# A minibinder against a Trebonia universal stress protein

The binder covered an exposed strand of the target, a neighbouring helix and loop, and a largely hydrophobic patch beside the strand. The target was a universal stress protein from Trebonia sp., possibly a single domain of it. All structures and binding effects described here were computed, not measured.

Target sequence: MSTDMPATGDVHLVVGYDGSPPATRALDAAVRLLHGRTGSIEVVYIAHLPAVDMLSADAIAGVEDSFDEVSRDLQAQVRDQLRGREDRWVFARGDGAVPDVLIATAARLRDTHPGDTVAIMVGSSSQAMHRVVGSVAVSLARHADVPIMIVP

Starting binder, 64 residues: MEKYRFLSFYRETPEGMRRLRVRFKEKDITEESLNKTVEKFSKRFGPIPLIVVSEDDFDEELVL

Backbone model:
């Protein structure tokens, strides 16, 4: 009784996704958070160029073809995981540093959906160690102006 | 510019999800400090299914 929410606004969840088990758990958590609510999940795969600043045109084309293949594979994985909820999510590819892409995505959703709730969700950084918070989560925590949800 | 962040730990109880909130200066947010805090609360309260970092007193009823 002490926590009646105002029934206003949709919920938009930005999920960083690379096909890993932590990312899969974050996506499952996003679905659970939207249960009984209106809103969306934007699943974002971030493609980054190698650290080498000078690539030939042939090398750049090869990298882009690889990103396209990975993107299609990841989109298929998301479609399979979210079977039955096809109208609640979109899949997007971003380019650049992971935290920057996720922050920019969240900012765009805030700007285009005034009054709605926007949050970023990421999985834990490592399964092999008892370390829940990695460099991406730290960068998001320091720089994002929306809530950051870390799913262990 | 100095900013603060709230780190919220959600744990399950028989009465539902409960929240413990800790405040950090932005400059003190590191992998080491956050993981040390997570470990401390995990030892005291058991596994934590969700951790939320937010800039201000954002109403986190989304989780509850």
């Amino acid at each position: 009784m002490s926590t009646d929410m105002p029934a206003t606004g949709d919920v938009h969840l930005v999920v960083g996704y690379d096909g890993s088990p932590p990312a899969t758990r974050a996506l499952d958590a996003a679905v659970r958070l939207l249960h009984g609510r209106t809103g969306s999940i934007e699943v974002v795969y971030i493609a980054h160029l190698p650290a080498v600043d000078m690539l030939s045109a042939d090398a750049i084309a090869g990298v882009e073809d690889s990103f396209d293949e990975v993107s299609r594979d990841l989109q298929a994985q998301v479609r399979d995981q979210l079977r039955g909820r096809e109208d609640r999510w979109v899949f997007a590819r971003g380019d650049g540093a992971v935290p920057d892409v996720l922050i920019a995505t969240a900012a765009r959703l805030r700007d285009t959906h005034p009054g709605d709730t926007v949050a970023i969700m990421v999985g834990s950084s490592s399964q092999a160690m008892h370390r829940v918070v990695g460099s991406v989560a730290v960068s998001l925590a320091r720089h994002a102006d929306v809530p950051i949800m870390i799913v262990p | 510019m100095e900013k603060y962040r709230f780190l919220s730990f959600y744990r399950e109880t028989p009465e539902g999800m409960r929240r413990l909130r800790v405040r950090f200066k932005e400059k003190d947010i590191t992998e080491e400090s956050l993981n040390k805090t997570v470990e401390k609360f995990s030892k005291r309260f058991g596994p934590i299914p969700l951790i939320v970092v937010s800039e201000d007193d954002f109403d986190e009823e989304l989780v509850l």

The binder's third strand paired with target I148 and I150 through backbone hydrogen bonds. Its helix lay against target R131 to V138, and its tail reached target V11, R37 and M149. Each candidate was compared with the template, the best design up to that point. Substituted positions always belong to the binder.

## E31I

E31, in the binder's helix, lay against target G134, S135 and V138 and hydrogen-bonded to the S135 backbone. Predicted binding after E31I was essentially unchanged, and the template stayed. Isoleucine kept those neighbours and added target R131 but could not form the hydrogen bond, so nonpolar contact may have offset the polar loss.

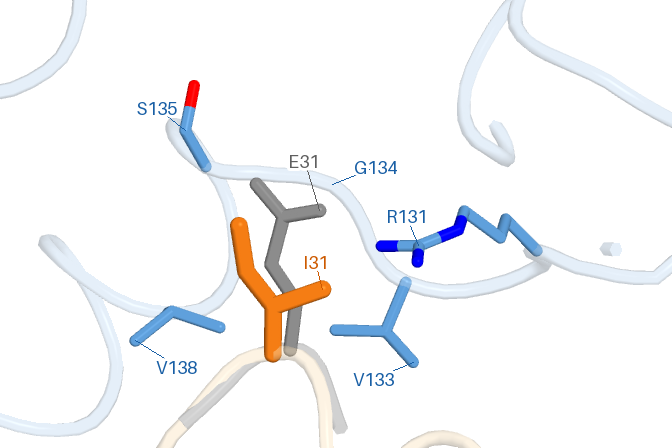
E31I near target R131, G134, S135 and V138, with the old side chain gray, the new one orange and target residues blue. Each close-up shows one of several predicted models, with close polar atoms joined by dashes; the text goes by what most predictions agree on, which may be fewer bonds.

## E31D

E31D shortened the same glutamate beside target S135 and V138. Once it was introduced, the binder was predicted to be neither tighter nor weaker, and it was not kept. Aspartate gave up the original contacts for a salt bridge with target R131, apparently an even trade.

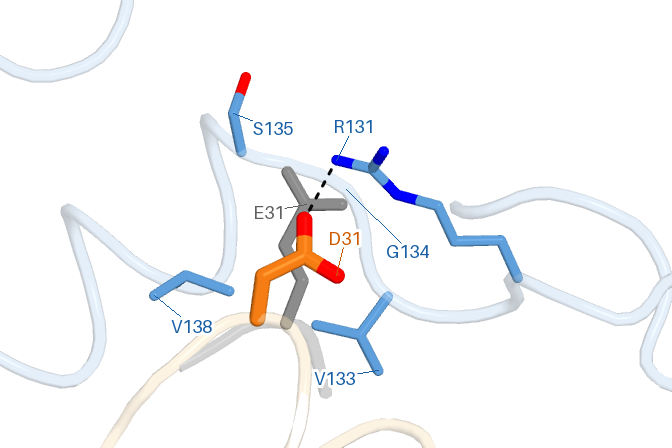
E31D near target R131, S135 and V138.

## R5K/L34Y

R5, on the first strand, hydrogen-bonded to the backbone of target A141 and R142, while helix residue L34 rested on target V133. Given R5K/L34Y, predicted binding stayed level, as did the choice of template. Lysine bonded to the backbone of target A141 and A144, and tyrosine found no lasting contact. The leucine's contact with V133 therefore seemed dispensable, at least in this pairing.

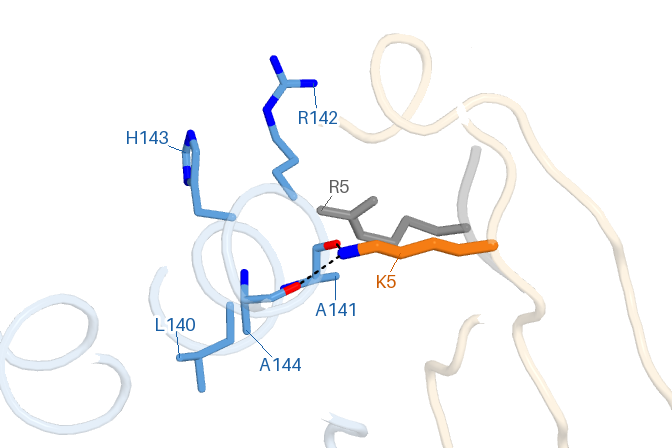
R5K near target A141, R142 and A144.

## E60K

E60, in the binder's tail, had no persistent contact with the target. The predicted result for E60K was a gain, and this candidate became the template. Lysine made no persistent contact either, so the contacts did not explain the gain. Reversing a charge in a very acidic stretch may have eased repulsion within the binder.

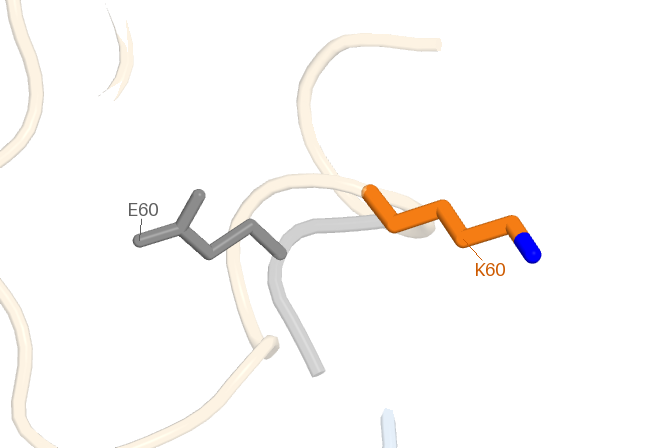
E60K, with no target residue close enough to be drawn.

## N35F/F58M

Helix residue N35 touched target R131 and V133 and hydrogen-bonded to the backbone of V132 and V133. In the tail, F58 covered target M5, T117, P147 and M149. N35F/F58M underperformed the template in predicted binding and was dropped. F35 lay against target M129 and H130, without the hydrogen bonds that an amide side chain can offer, and M58 retained only P147. Either loss could have been responsible.

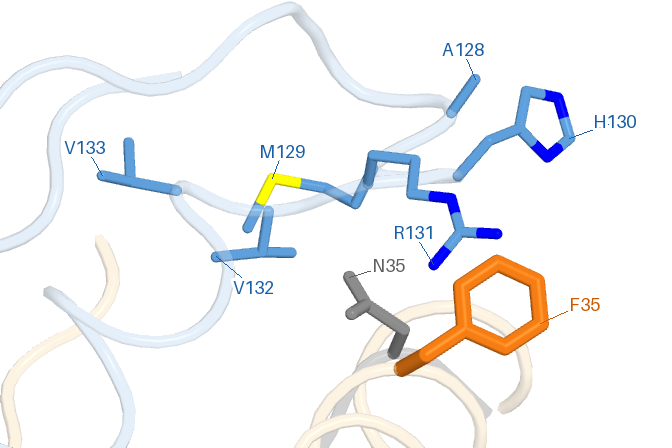
N35F beside the target loop from A128 to V133.

## L50A/L62I

L50, on the third strand, touched target M149. Tail residue L62 sat among target V11, R37 and M149, its backbone hydrogen-bonded to R37. The computed binding call for L50A/L62I was a large loss, and the pair was discarded. A50 still reached M149, while I62 met target L33 and M149 but left V11 and R37. Binder E61 also lost its backbone bond to R37. Isoleucine's branch near the backbone may have unseated the tail, although the smaller A50 could also have contributed.

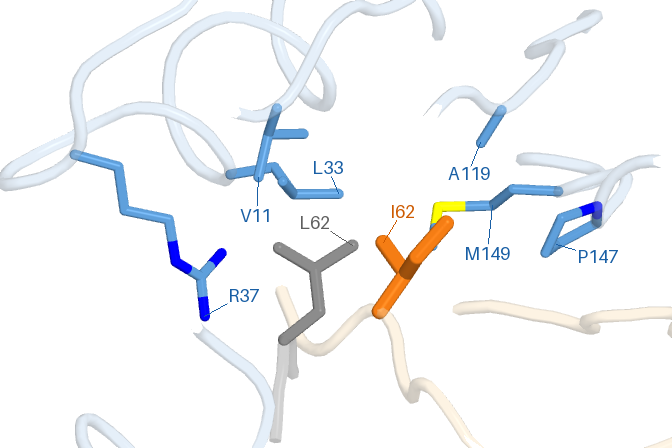
L62I near target V11, L33, R37 and M149.

## L50D/F58T

L50D/F58T replaced the leucine on target M149 and the ring covering target M5, T117, P147 and M149. Predicted binding was about unchanged, and the template stayed. D50 remained against M149, T58 only grazed P147, and binder L62 lost its hold on target V11 and its backbone bond to R37. New contacts, from binder K27 to target R142, I29 to target A141 and E61 to T117, may have compensated.

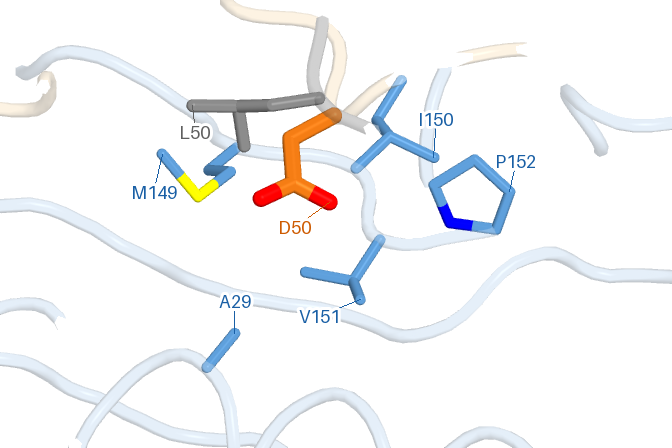
L50D near target M149, I150 and P152.

## I51L/F58W

I51 lay against target I150 and paired with its backbone, while F58 covered the patch around target P147. With I51L/F58W introduced, the binder was predicted to be weaker, and neither was kept. L51 preserved both interactions, and W58 touched target T117, A119, P147 and M149. The contacts offered no clear cause; leucine's lower preference for strands and tryptophan's bulk were both possibilities.

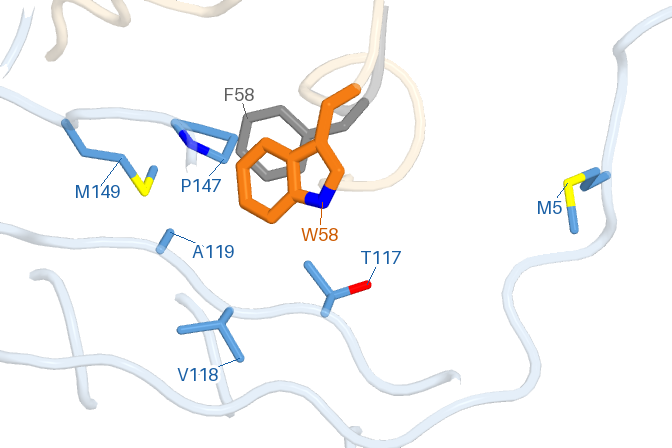
F58W near target T117, A119, P147 and M149.

## I51Q/L62E

I51Q/L62E put polar side chains in place of the isoleucine paired with target I150 and the leucine among target V11, R37 and M149. Predicted binding dropped sharply, and the candidate was rejected. The binder shifted and its strand slipped register: L50 and V52 took over the backbone bonds to target I150 and I148 from positions 51 and 53. Q51 now faced target P147 and M149, and E62 had no stable contact. Hydrophobic side chains at one or both positions had probably helped hold the alignment.

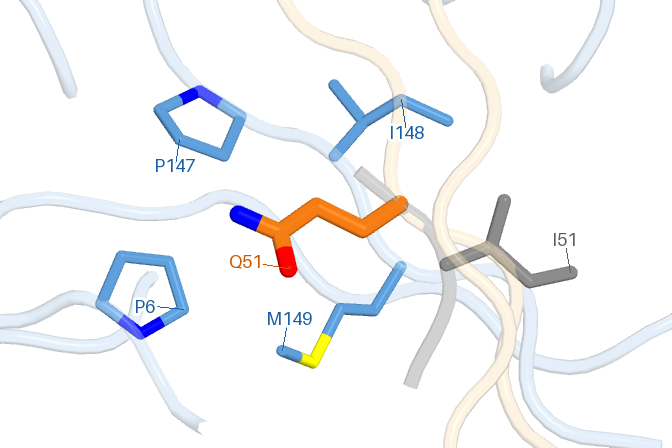
I51Q near target P147, I148 and M149, with the old binder laid onto the new pose.

## D56S/L62Y

Loop residue D56 only brushed target T3, whereas L62 was seated against target V11, R37 and M149. The modelled result for D56S/L62Y was a loss in binding, so the template stood. S56 made no steady contact. Y62 touched target V11, R37 and T117 but lacked the M149 contact and the backbone bond. The ring may have fitted the patch less well than leucine, though its effect was not separated from that of D56S.

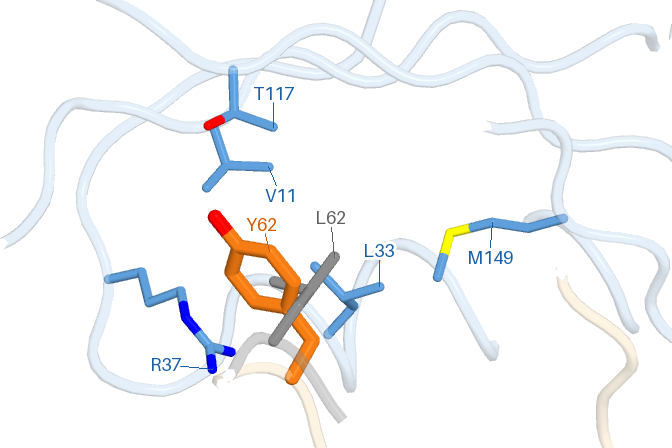
L62Y near target V11, R37, T117 and M149.

## I29R/V53P

Loop residue I29 leaned on target R142 and hydrogen-bonded to it through its own backbone. V53 touched target A141 and paired with the I148 backbone. I29R/V53P fell far below the template in predicted binding and was discarded. The complex could not be modelled with confidence. Proline lacks the amide hydrogen used in strand pairing, and arginine would bring a like charge toward R142, so either could have disrupted the interface.

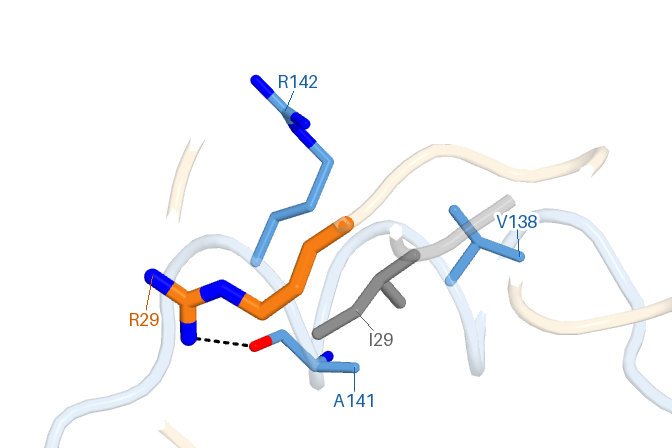
I29R near target V138, A141 and R142.

## E31I/L64N

In this template, E31 formed a salt bridge with target R131 in addition to its contacts with G134, S135 and V138 and its bond to the S135 backbone. The terminal L64 had no lasting target contact. The predicted binding call for E31I/L64N was a gain, and both substitutions were carried forward.

I31 lay against G134, S135 and V138, while N64 remained free. Binder V53 gained contact with target I148, and L62 lost its V11 contact and R37 backbone bond. E31I alone had been neutral on the starting design, so the gain may have come from removing an exposed leucine or from the combination.

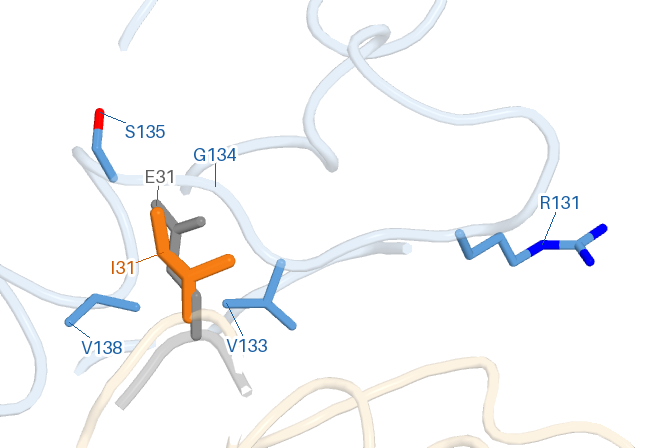
E31I near target G134, S135 and V138.

## R5Q/P49K

R5 now hydrogen-bonded to the backbone of target A141, R142 and A144, and P49, at the start of the third strand, lightly touched target I150, V151 and P152. Predicted binding improved after R5Q/P49K, which became the template. Q5 kept only the A141 bond, K49 skimmed V151 and P152, and binder L62 regained target V11. These contacts did not readily account for the gain. Removing a positive charge near R142 or a proline from the strand might have helped.

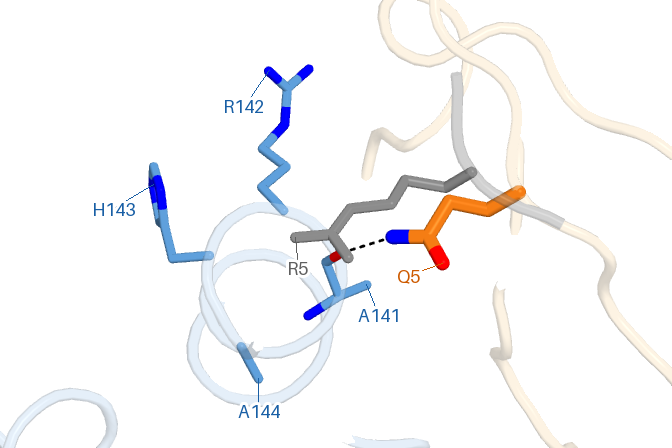
R5Q near target A141, R142 and A144.

## I48D/V53T

Loop residue I48 made glancing contact with target M129 and P152, while V53 touched target A141 and paired with target I148. Once I48D/V53T was introduced, the binder was predicted to be much weaker, and the pair was dropped. No reliable placement on the target emerged. Both substitutions brought polar groups into nonpolar surroundings, where shedding water is costly, and either may have undermined the strand pairing.

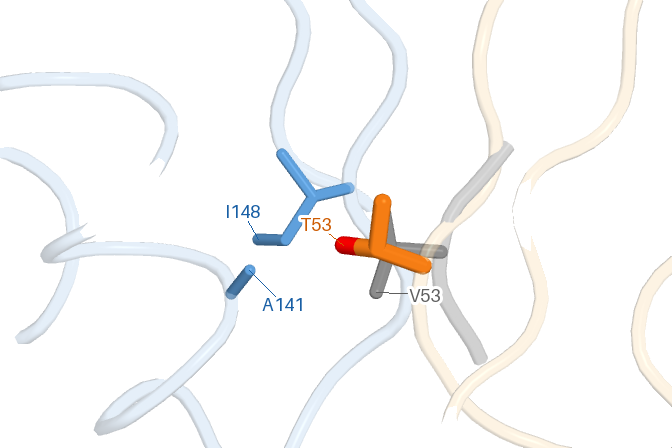
V53T near target A141 and I148.

## L34R

L34 still rested on target V133. Given L34R, predicted binding dropped steeply, and the template stayed. The binder no longer had a confidently modelled position. Because tyrosine had been tolerated here without a steady target contact, losing V133 was an unlikely explanation by itself. More plausibly, a charged side chain was incompatible with this hydrophobic junction of binder and target.

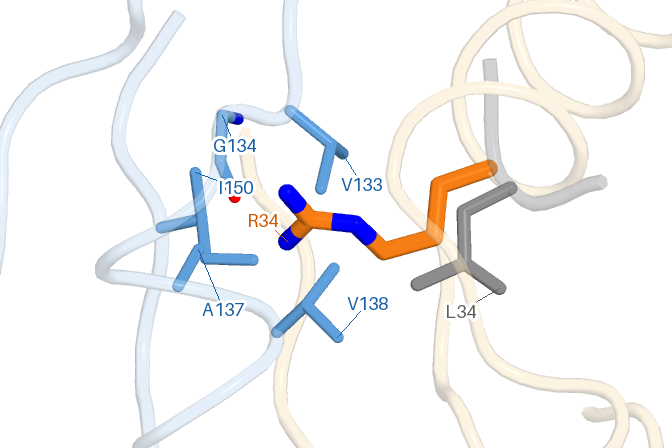
L34R near target V133, V138 and I150, with the variant laid onto the earlier design's pose.

## Q5R/V52I

Q5 hydrogen-bonded to the backbone of target A141, and strand residue V52 touched target M149. The predicted result for Q5R/V52I was a loss in binding, and it was not adopted. R5 bonded to the backbone of A141 and R142, I52 stayed on M149, and binder E26, K27 and I29 gained contacts with R142. Added contacts thus did not ensure a better prediction. The restored charge or the bulkier strand residue may have carried a cost.

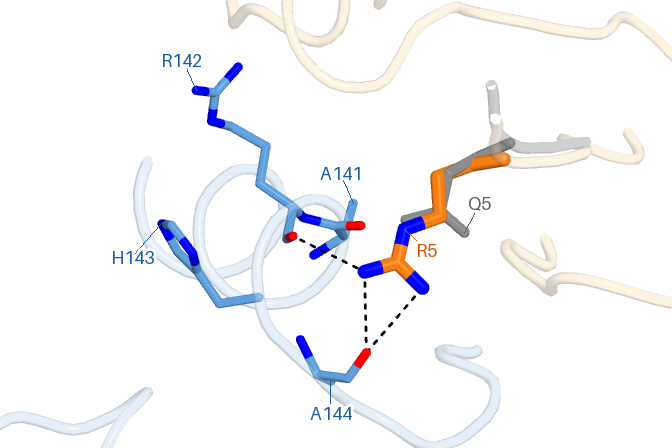
Q5R near target A141, R142 and A144.

## T30K/I31A

Loop residue T30 grazed target V138 and R142, and I31 lay against target G134, S135 and V138. T30K/I31A underperformed the template in predicted binding and was set aside. K30 stayed as peripheral as threonine, while A31 only brushed target V133 and V138. Alanine offered neither isoleucine's surface nor aspartate's salt bridge, which may explain the loss, though lysine near R142 could also have mattered.

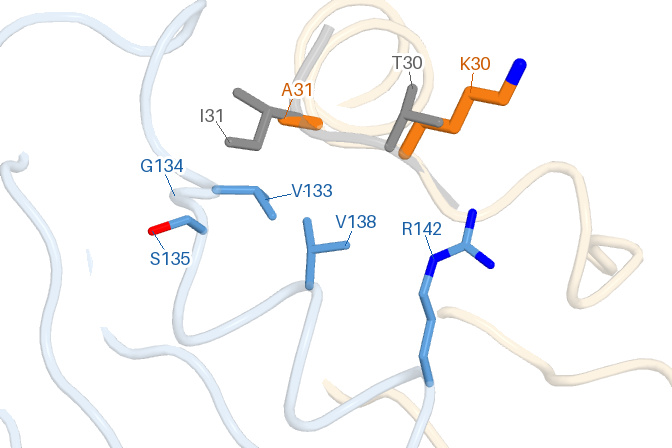
T30K/I31A near target G134, S135, V138 and R142.

## The final design

The best design carried R5Q/E31I/P49K/E60K/L64N. Its predicted binding was far better than that of the starting binder, and its interface was modelled with confidence.

Final binder: MEKYQFLSFYRETPEGMRRLRVRFKEKDITIESLNKTVEKFSKRFGPIKLIVVSEDDFDKELVN

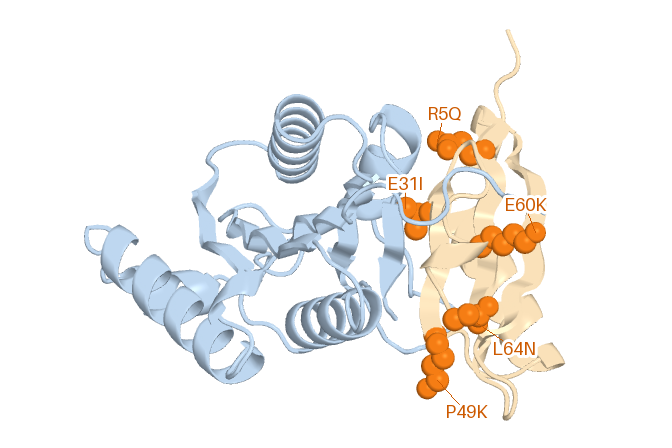
The whole final complex, with the target pale blue, the binder pale orange and side chains that differ from the start as orange spheres.

## What the predictions favored

The predictions favored an intact binder strand paired with target I148 and I150, with hydrophobic, beta-branched side chains at I51, V52 and V53. Along the binder's helix, they favored an uncharged hydrophobic residue at 34 and the amide of N35, which bonded to the backbone of target V132 and V133. Position 31 accepted isoleucine against target V138 or an acid within reach of target R131.

In the tail, leucine at 62 suited the patch around target V11 and R37, and every candidate that replaced it fared worse. F58 covered target P147 and M149, although threonine was tolerated alongside L50D. Near target R142, the best design retained I29 and used a neutral glutamine at 5. Its K49, K60 and N64 had little or no target contact, so positions at the margins also deserved attention.

The clearest thing to avoid was arginine at 34. Polar residues at 48, 51, 53 or 62, proline at 53, arginine at 29 and the L50A/L62I combination also accompanied large predicted losses, but these were tested only in pairs and could not be blamed individually.